Student: The target is a DeoR family transcriptional regulator from Enterobacteriaceae, possibly just one domain: MAKPSTSLLKRRLDIAEIVRKNGEIKVDDLAEMLAVSGVTIRNDLNYLEQQGYLKRSFGVAIYTAQAGAPV

The starting nanobody is: QVQLVESGGGLVQAGGSLRLSCAASGYIDSIDWMGWFRQAPGKEREGVAAMIISYDITLYADSVKGRFTISRDKGKNTVYLQMDSLKPEDTATYYCAARGEDGDDGEDLQWGQGTQVTVSS

In silico complex, binder last:
């Protein structure tokens, strides 16, 4: 089960794009798409949620970022 | 095609600071994010910091969080990396990278040529 290792930051940027393009996506589907563990994907999603990019609810990641707001 | 030019690298003593700049030119209207990656000899290239341009959302590697700050000049297509409290472990070639919002097949990053940062103890 050796998967190509990518930078943590690059993986989180990829997750951000996937969630934005889908609007919402199951956390388990993200883990499968990126070939990472459930712990890894949850840590990545927690980071993005803290930045306000997405929200997690009931095993789903939901895109919530707004263009330029509140700036 | 986007062209990226880094500047600001150099030699600095541990505990010191450097500020890197990355200017983007060419086909810049659809840049999704710009960021910084670094690579030390014998190691894989790793992400350091990035900014999703449309929302000014910043991301950091855990190893630099609290010490490095990414920012941008809104009037220019330039991102900066302020590097404070530098450690010898931060020694690497630093590369600016960018990705477009409509990355189709081959979501290849655009890379600059790199700038050397060396932190001596």
């Amino acid at each position: 089960m050796a998967k190509p290792s990518t930078s943590l930051l690059k993986r989180r940027l990829d997750i951000a794009e996937i969630v934005r393009k889908n609007g919402e996506i199951k956390v388990d589907d993200l883990a499968e798409m990126l070939a990472v563990s459930g712990v890894t994907i949850r840590n990545d999603l927690n980071y993005l949620e803290q930045q306000g990019y997405l929200k997690r609810s009931f095993g789903v990641a939901i895109y919530t970022a707004q263009a330029g707001a509140p700036v | 095609q986007v062209q990226l030019v880094e500047s600001g690298g150099g030699l600095v003593q541990a505990g010191g600071s450097l500020r890197l700049s990355c200017a983007a030119s060419g086909y810049i209207d659809s840049i999704d994010w710009m960021g910084w990656f670094r690579q030390a000899p014998g190691k894989e290239r790793e992400g350091v910091a990035a900014m999703i341009i449309s929302y000014d959302i910043t991301l950091y590697a855990d190893s630099v969080k609290g010490r490095f700050t990414i920012s941008r000049d809104k009037g220019k297509n330039t991102v900066y990396l302020q590097m404070d409290s530098l450690k010898p472990e931060d020694t690497a070639t630093y590369y600016c990278a960018a990705r477009g919002e409509d990355g189709d097949d081959g979501e290849d990053l655009q890379w600059g040529q790199g700038t050397q940062v060396t932190v001596s103890s």

Where do they meet?

Tutor: On a mostly helical surface, where target Leu9, Leu13, Tyr47 and Tyr53 form a hydrophobic patch beside charged Lys10, Asp14 and Glu17. The binder's CDR2 covers the patch, and CDR3 faces the charges. Numbering is sequential along each chain, not an antibody scheme. All structures and outcomes here are computed, not measured, and real binding may differ.

Student: Binder Ile57 rests against target Tyr53. Should I expect Ile57→Trp to leave binding intact, or change it?

Tutor: Expect a change for the worse. No reliable pose emerges; perhaps the indole is too bulky here.

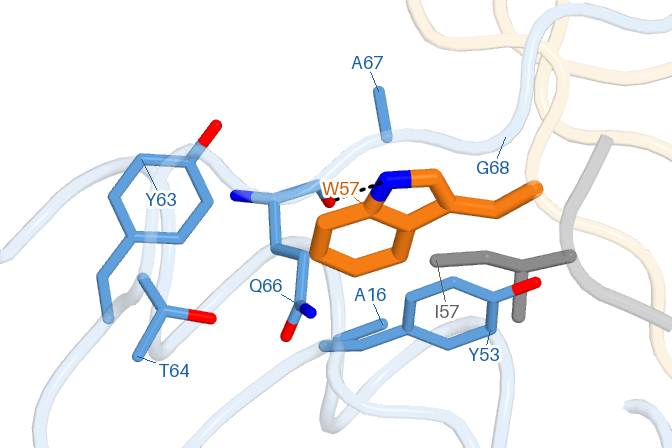
Ile57→Trp, with the old side chain gray, the new one orange, and target residues including Tyr53 and Tyr63 blue. Dashes in these pictures mark polar contacts in a single prediction; the text follows the consensus of the predictions, so the two can differ.

Student: Binder Leu59 touches target Arg12, Leu13 and Tyr47. Characterise the outcome of Leu59→Val together with Ile57→Trp.

Tutor: Impaired binding is predicted, with no dependable pose. Trp57 is unfavorable alone, so valine's share is unclear.

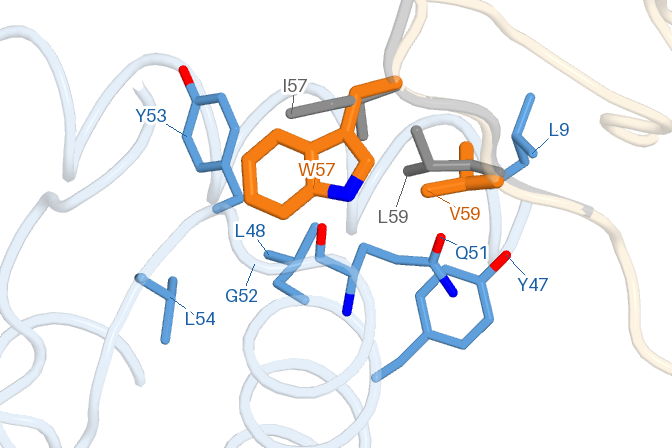
Ile57→Trp and Leu59→Val overlaid on the incumbent's pose, near target Leu9, Tyr47 and Tyr53.

Student: Binder Ile52 also contacts target Tyr53. Is binding better after Ile52→Leu, or not?

Tutor: It's predicted to be worse, and the placement is uncertain. Leucine has the same size but branches differently, so shape probably matters.

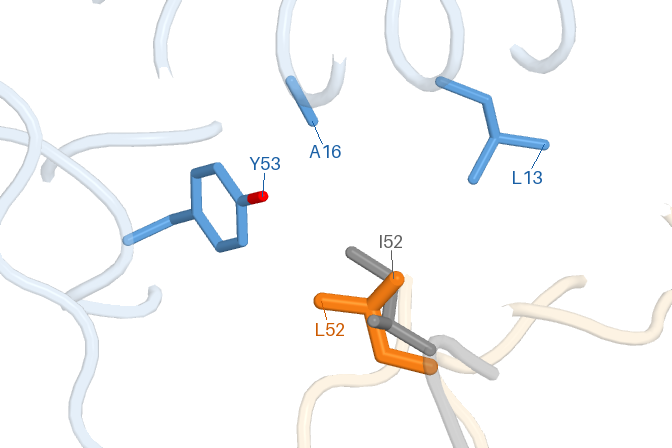
Ile52→Leu overlaid on the incumbent's pose, near target Leu13, Ala16 and Tyr53.

Student: Binder Ala50 meets target Leu9 and Leu13. Should I expect Ala50→Val, plus Ile57→Leu beside target Tyr53, to change binding?

Tutor: Yes, for the worse, with no convincing pose predicted. Valine may crowd a tight spot, or leucine may fit poorly; this candidate cannot separate them.

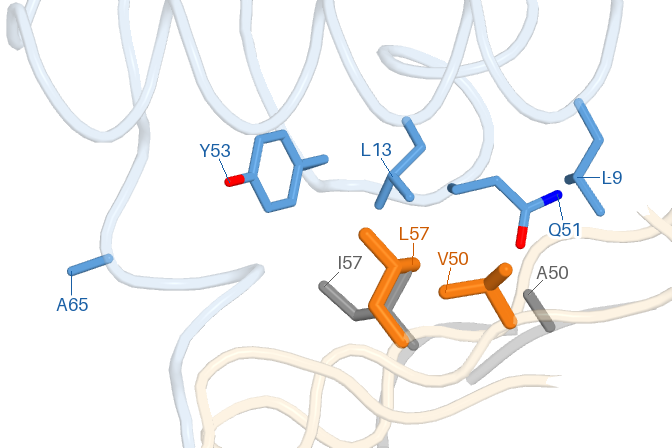
Ala50→Val and Ile57→Leu near target Leu9, Leu13 and Tyr53.

Student: In CDR3, Glu101 grazes target Glu17, Arg20 and Lys21, while binder Glu107 has no lasting contact. Characterise Glu101→Val with Glu107→Asp.

Tutor: Improved predicted binding, making this the incumbent, the design to beat and build on. Val101 makes a backbone hydrogen bond with target Arg20, which also gains a salt bridge to binder Asp32. Asp107 stays unengaged, and the backbone bond to target Tyr47 shifts from binder Tyr60 to Thr58. Removing an acid near target Glu17 may help, though neither replacement is isolated.

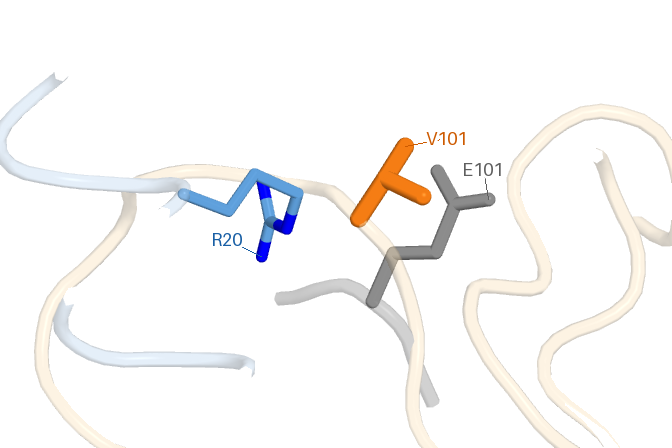
Glu101→Val beside target Arg20.

Student: Binder Asp32 now pairs with target Arg20, and binder Leu59 touches target Leu9, Arg12, Leu13 and Tyr47. Is binding better after Asp32→Ser with Leu59→Trp, or not?

Tutor: It's predicted to be far worse, without a trustworthy pose. Removing the salt bridge, overfilling the patch, or both could be responsible.

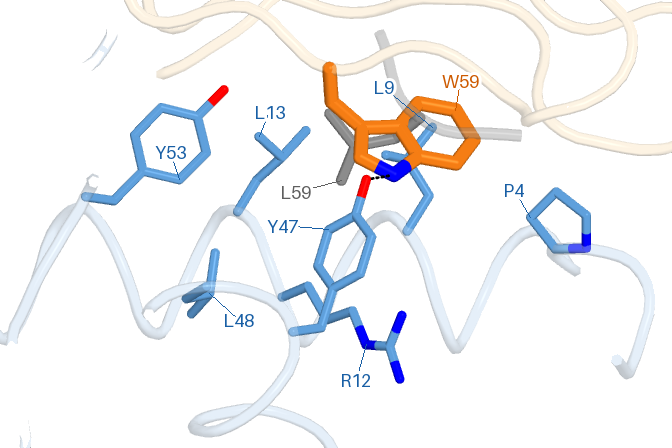
Leu59→Trp among target Leu9, Arg12, Leu13 and Tyr47.

Student: Binder Ile57 lies against target Gln51 and Tyr53. Should I expect Ile57→Lys to leave binding intact?

Tutor: Expect a large change for the worse. The pose is unresolved, but a flexible, charged chain probably suits this surface poorly. With tryptophan also losing, the position seems to prefer isoleucine's compact, nonpolar shape.

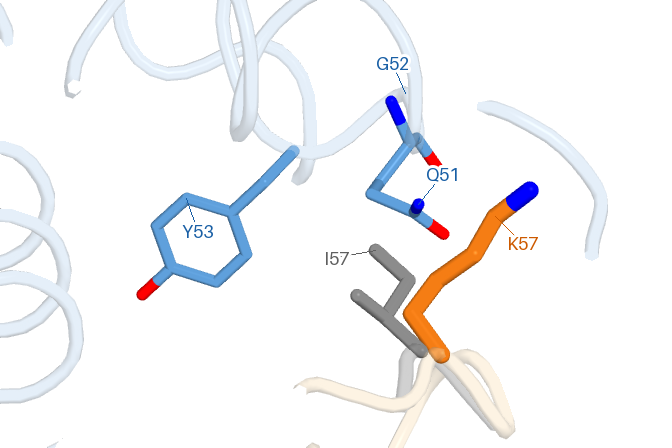
Ile57→Lys overlaid on the incumbent's pose, near target Gln51, Gly52 and Tyr53.

Student: In CDR1, Trp33 covers target Leu13; in CDR2, Asp56 has no regular partner. Characterise Trp33→Leu with Asp56→Tyr.

Tutor: Severely impaired binding is predicted, with no clear placement. Losing the broad indole is a plausible cause, but the new tyrosine may contribute.

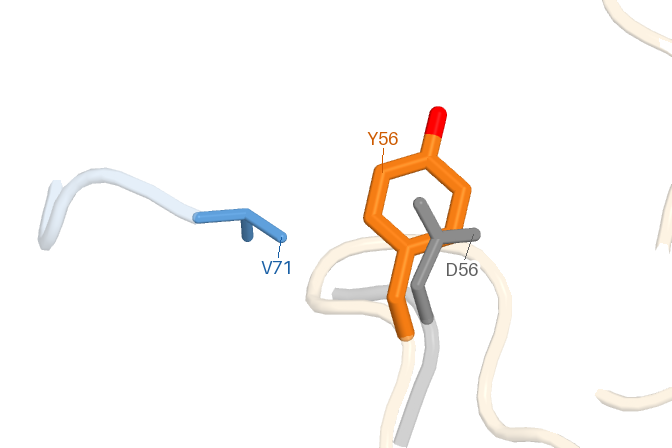
Asp56→Tyr overlaid on the incumbent's pose, near target Val71.

Student: Binder Tyr55 contacts target Tyr53 and Ala65 and hydrogen-bonds to target Tyr63. Is binding better after Tyr55→Val, or not?

Tutor: Better, yes, by prediction, and it joins the incumbent. Valine keeps both packing contacts without the hydrogen bond. Binder Trp33 and Leu109 pick up target Lys10, binder Ala50 loses target Leu9, and the bond to target Tyr47 returns to binder Tyr60. A smaller nonpolar group may let the interface settle more comfortably.

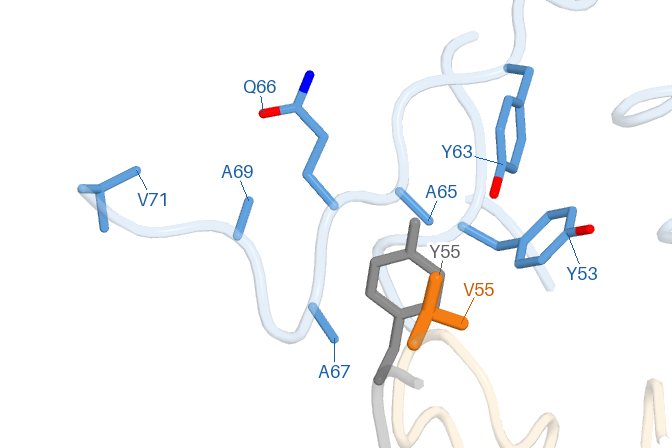
Tyr55→Val near target Tyr53, Tyr63 and Ala65.

Student: Binder Ile52 touches target Leu13 and Tyr53, and binder Leu59 keeps its contacts. Should I expect Ile52→Val with Leu59→Val to change binding?

Tutor: Yes, expect it to be much worse. No credible pose remains; shortening both side chains may leave the patch underfilled.

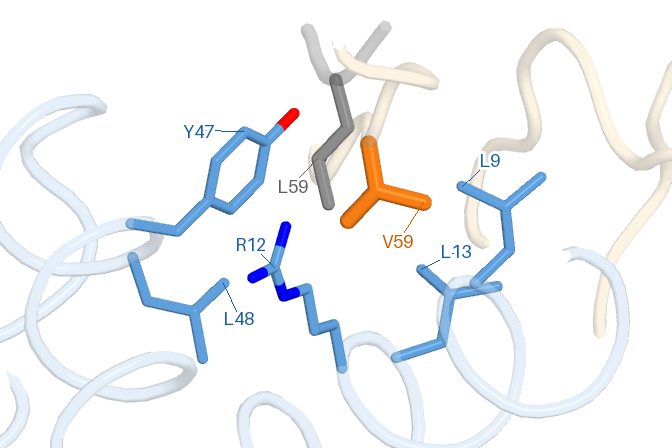
Leu59→Val near target Leu9, Arg12, Leu13 and Tyr47.

Student: Binder Asp107 only brushes target Lys10, while binder Leu109 leans on it. Characterise Asp107→Tyr with Leu109→Pro.

Tutor: Improved predicted binding, so both enter the incumbent. Tyr107 lies across target Asp14, Glu17 and Ile18 and makes a backbone hydrogen bond with target Lys10, which Pro109 still touches. Binder Arg99 packs against target Glu17 but nears the like charge of Lys21. Binder Ile52 and Leu59 lose target Leu13 and Arg12, respectively. The ring's coverage of the helix probably helps, and proline may stiffen the loop.

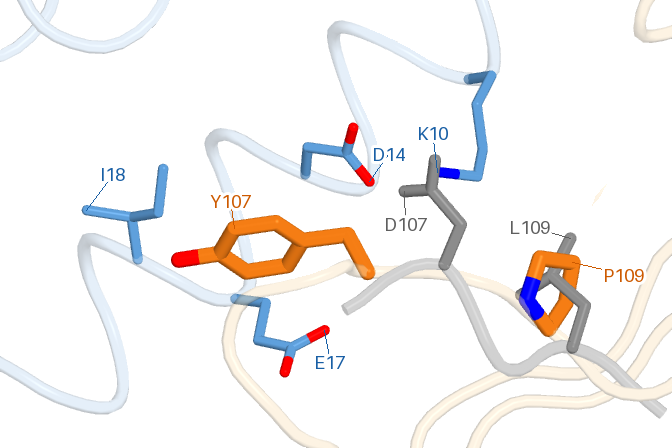
Asp107→Tyr and Leu109→Pro beside target Lys10, Asp14, Glu17 and Ile18.

Student: Binder Leu59 sits among target Leu9, Leu13 and Tyr47; binder Asp102 skims target Lys21. Is binding better after Leu59→Gln with Asp102→Glu, or not?

Tutor: It's predicted to be far worse, with no settled pose. A polar amide in the hydrophobic patch is the likelier culprit, although the replacements come together.

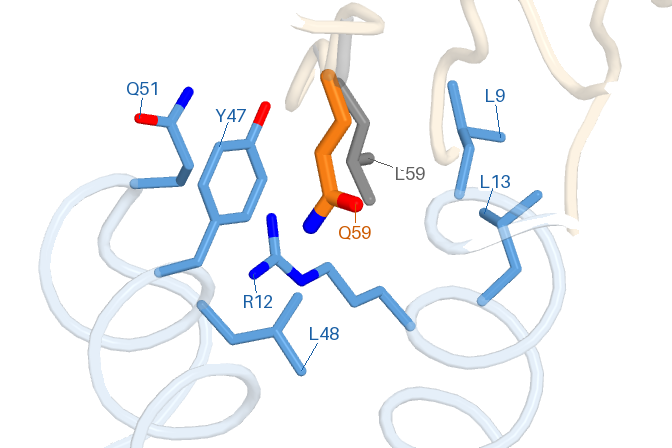
Leu59→Gln overlaid on the incumbent's pose, near target Leu9, Leu13 and Tyr47.

Student: Binder Ser54 makes no consistent target contact. Should I expect Ser54→Ile to leave binding intact, or change it?

Tutor: Expect it to stay about the same, so the incumbent stands. Ile54 finds no partner either, which probably explains the indifference, though binder Arg99 loses its packing against target Glu17.

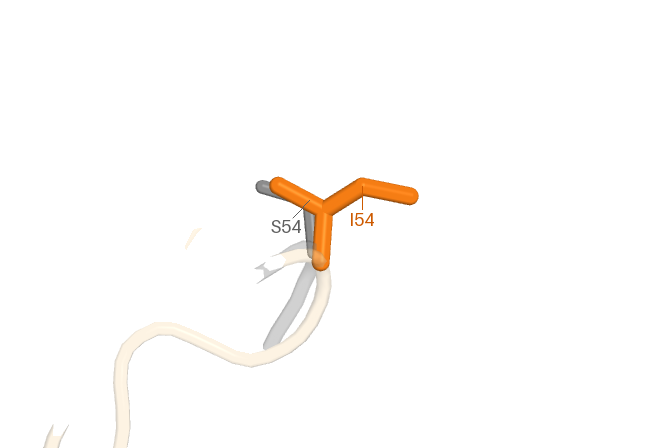
Ser54→Ile, with no target residue near enough to draw.

Student: Characterise Leu59→Val alone, where binder leucine meets target Leu9, Leu13 and Tyr47.

Tutor: Greatly impaired predicted binding, and no reliable pose. This replacement is enough by itself: valine is nonpolar too, but probably lacks the reach.

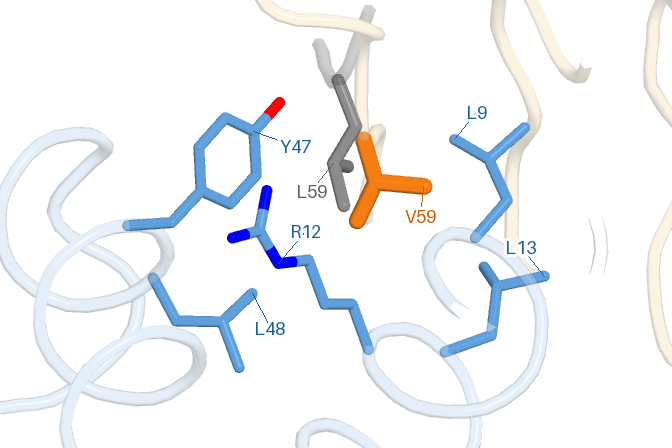
Leu59→Val among target Leu9, Leu13, Tyr47 and Leu48.

Student: Binder Tyr107 spans target Lys10, Asp14, Glu17 and Ile18. Is binding better after Tyr107→Glu, or not?

Tutor: It's worse in the prediction. Glu107 holds none of those contacts. Target Glu17 loses its packing with binder Arg99 and has binder Asp105, a like charge, close by. This supports a contribution from tyrosine itself; an acid probably suits this acidic stretch poorly.

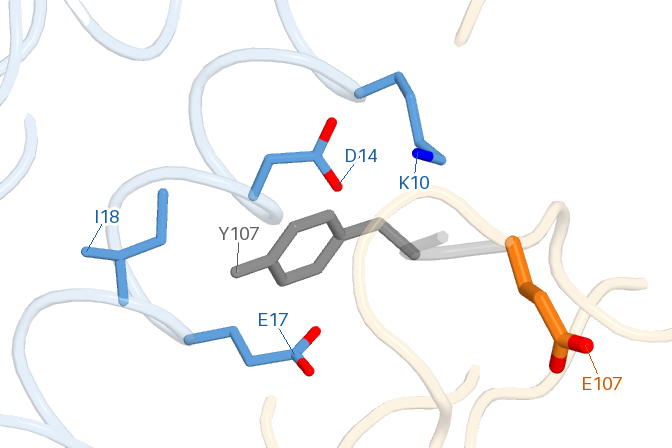
Tyr107→Glu beside target Lys10, Asp14, Glu17 and Ile18.

Student: Binder Val55 touches target Tyr53, Ala65 and Gln66, and binder Val101 has its backbone bond to target Arg20. Should I expect Val55→Asn with Val101→Asp to change binding?

Tutor: Expect a change for the worse. Asn55 only grazes the same neighbors, and Asp101 loses the bond, merely brushing target Arg20 and Lys21. Binder Arg99 also stops packing against target Glu17. One or both positions may prefer a small nonpolar side chain.

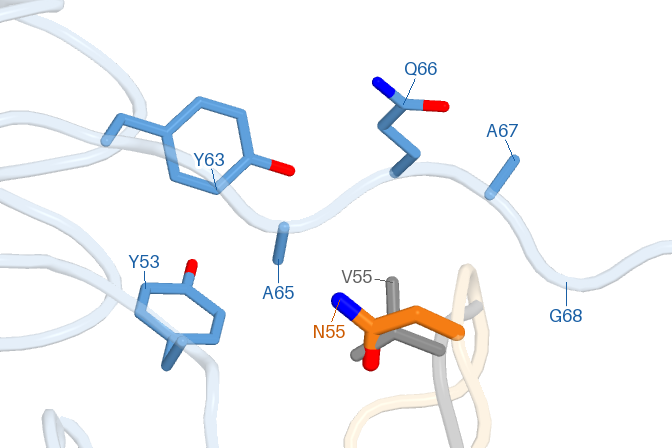
Val55→Asn near target Tyr53, Ala65 and Gln66.

Student: Binder Trp33 covers target Lys10 and Leu13, while binder Asp56 remains unengaged. Characterise Trp33→Tyr with Asp56→Gly.

Tutor: Impaired binding is predicted. Tyr33 keeps only target Leu13, Gly56 has no partner, and binder Asp32 loses its salt bridge. Binder Arg99 shifts from target Glu17 and Lys21 toward a salt bridge with Asp14, near positive Lys10, while binder Leu59 regains target Arg12. The smaller ring may cover too little, or glycine may loosen CDR2.

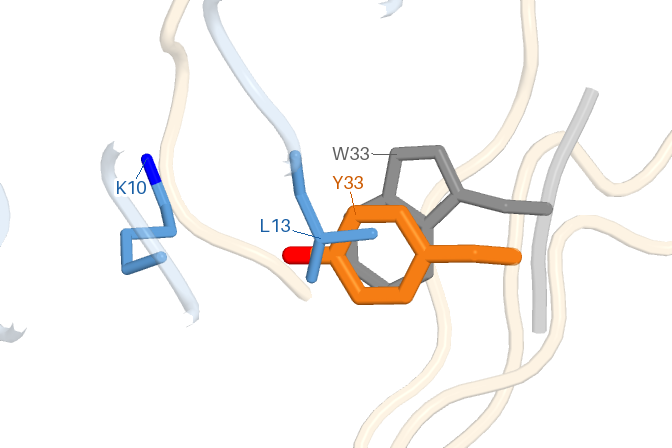
Trp33→Tyr beside target Lys10 and Leu13.

Student: Which design comes out best?

Tutor: The incumbent carrying Tyr55→Val, Glu101→Val, Glu107→Tyr (by way of Asp) and Leu109→Pro. It has a confidently modelled interface and is predicted to be far better than the start: QVQLVESGGGLVQAGGSLRLSCAASGYIDSIDWMGWFRQAPGKEREGVAAMIISVDITLYADSVKGRFTISRDKGKNTVYLQMDSLKPEDTATYYCAARGVDGDDGYDPQWGQGTQVTVSS

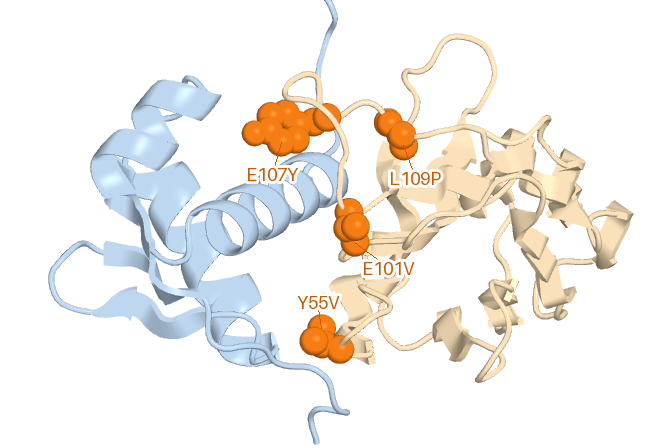
The final complex, with the target pale blue, the binder pale orange, and side chains that differ from the start as orange spheres.

Student: What does this target want from a binder?

Tutor: The predictions favor closely fitted nonpolar side chains on the patch. Binder Leu59 suits target Leu9, Leu13 and Tyr47, while binder Ile52, Val55 and Ile57 gather around target Tyr53. Broad Trp33 and small Ala50 on the binder cover target Leu13, though their evidence comes only from paired replacements. The framework adds Phe37 against target Lys10 and backbone bonds to target Ser7 and Tyr47.

Along the charged helix, they favor packing and backbone hydrogen bonds: an aromatic ring at binder 107, accompanied by compact Val101 and Pro109. Salt bridges join binder Asp32 to target Arg20 and binder Arg99 to target Glu17.

On the binder, they argue against shortening Leu59, changing the branching at 52, putting bulk or positive charge at 57, and returning acids to 107 or, less certainly, 101. Extra hydrophobicity away from the target, as at 54, brings no predicted gain.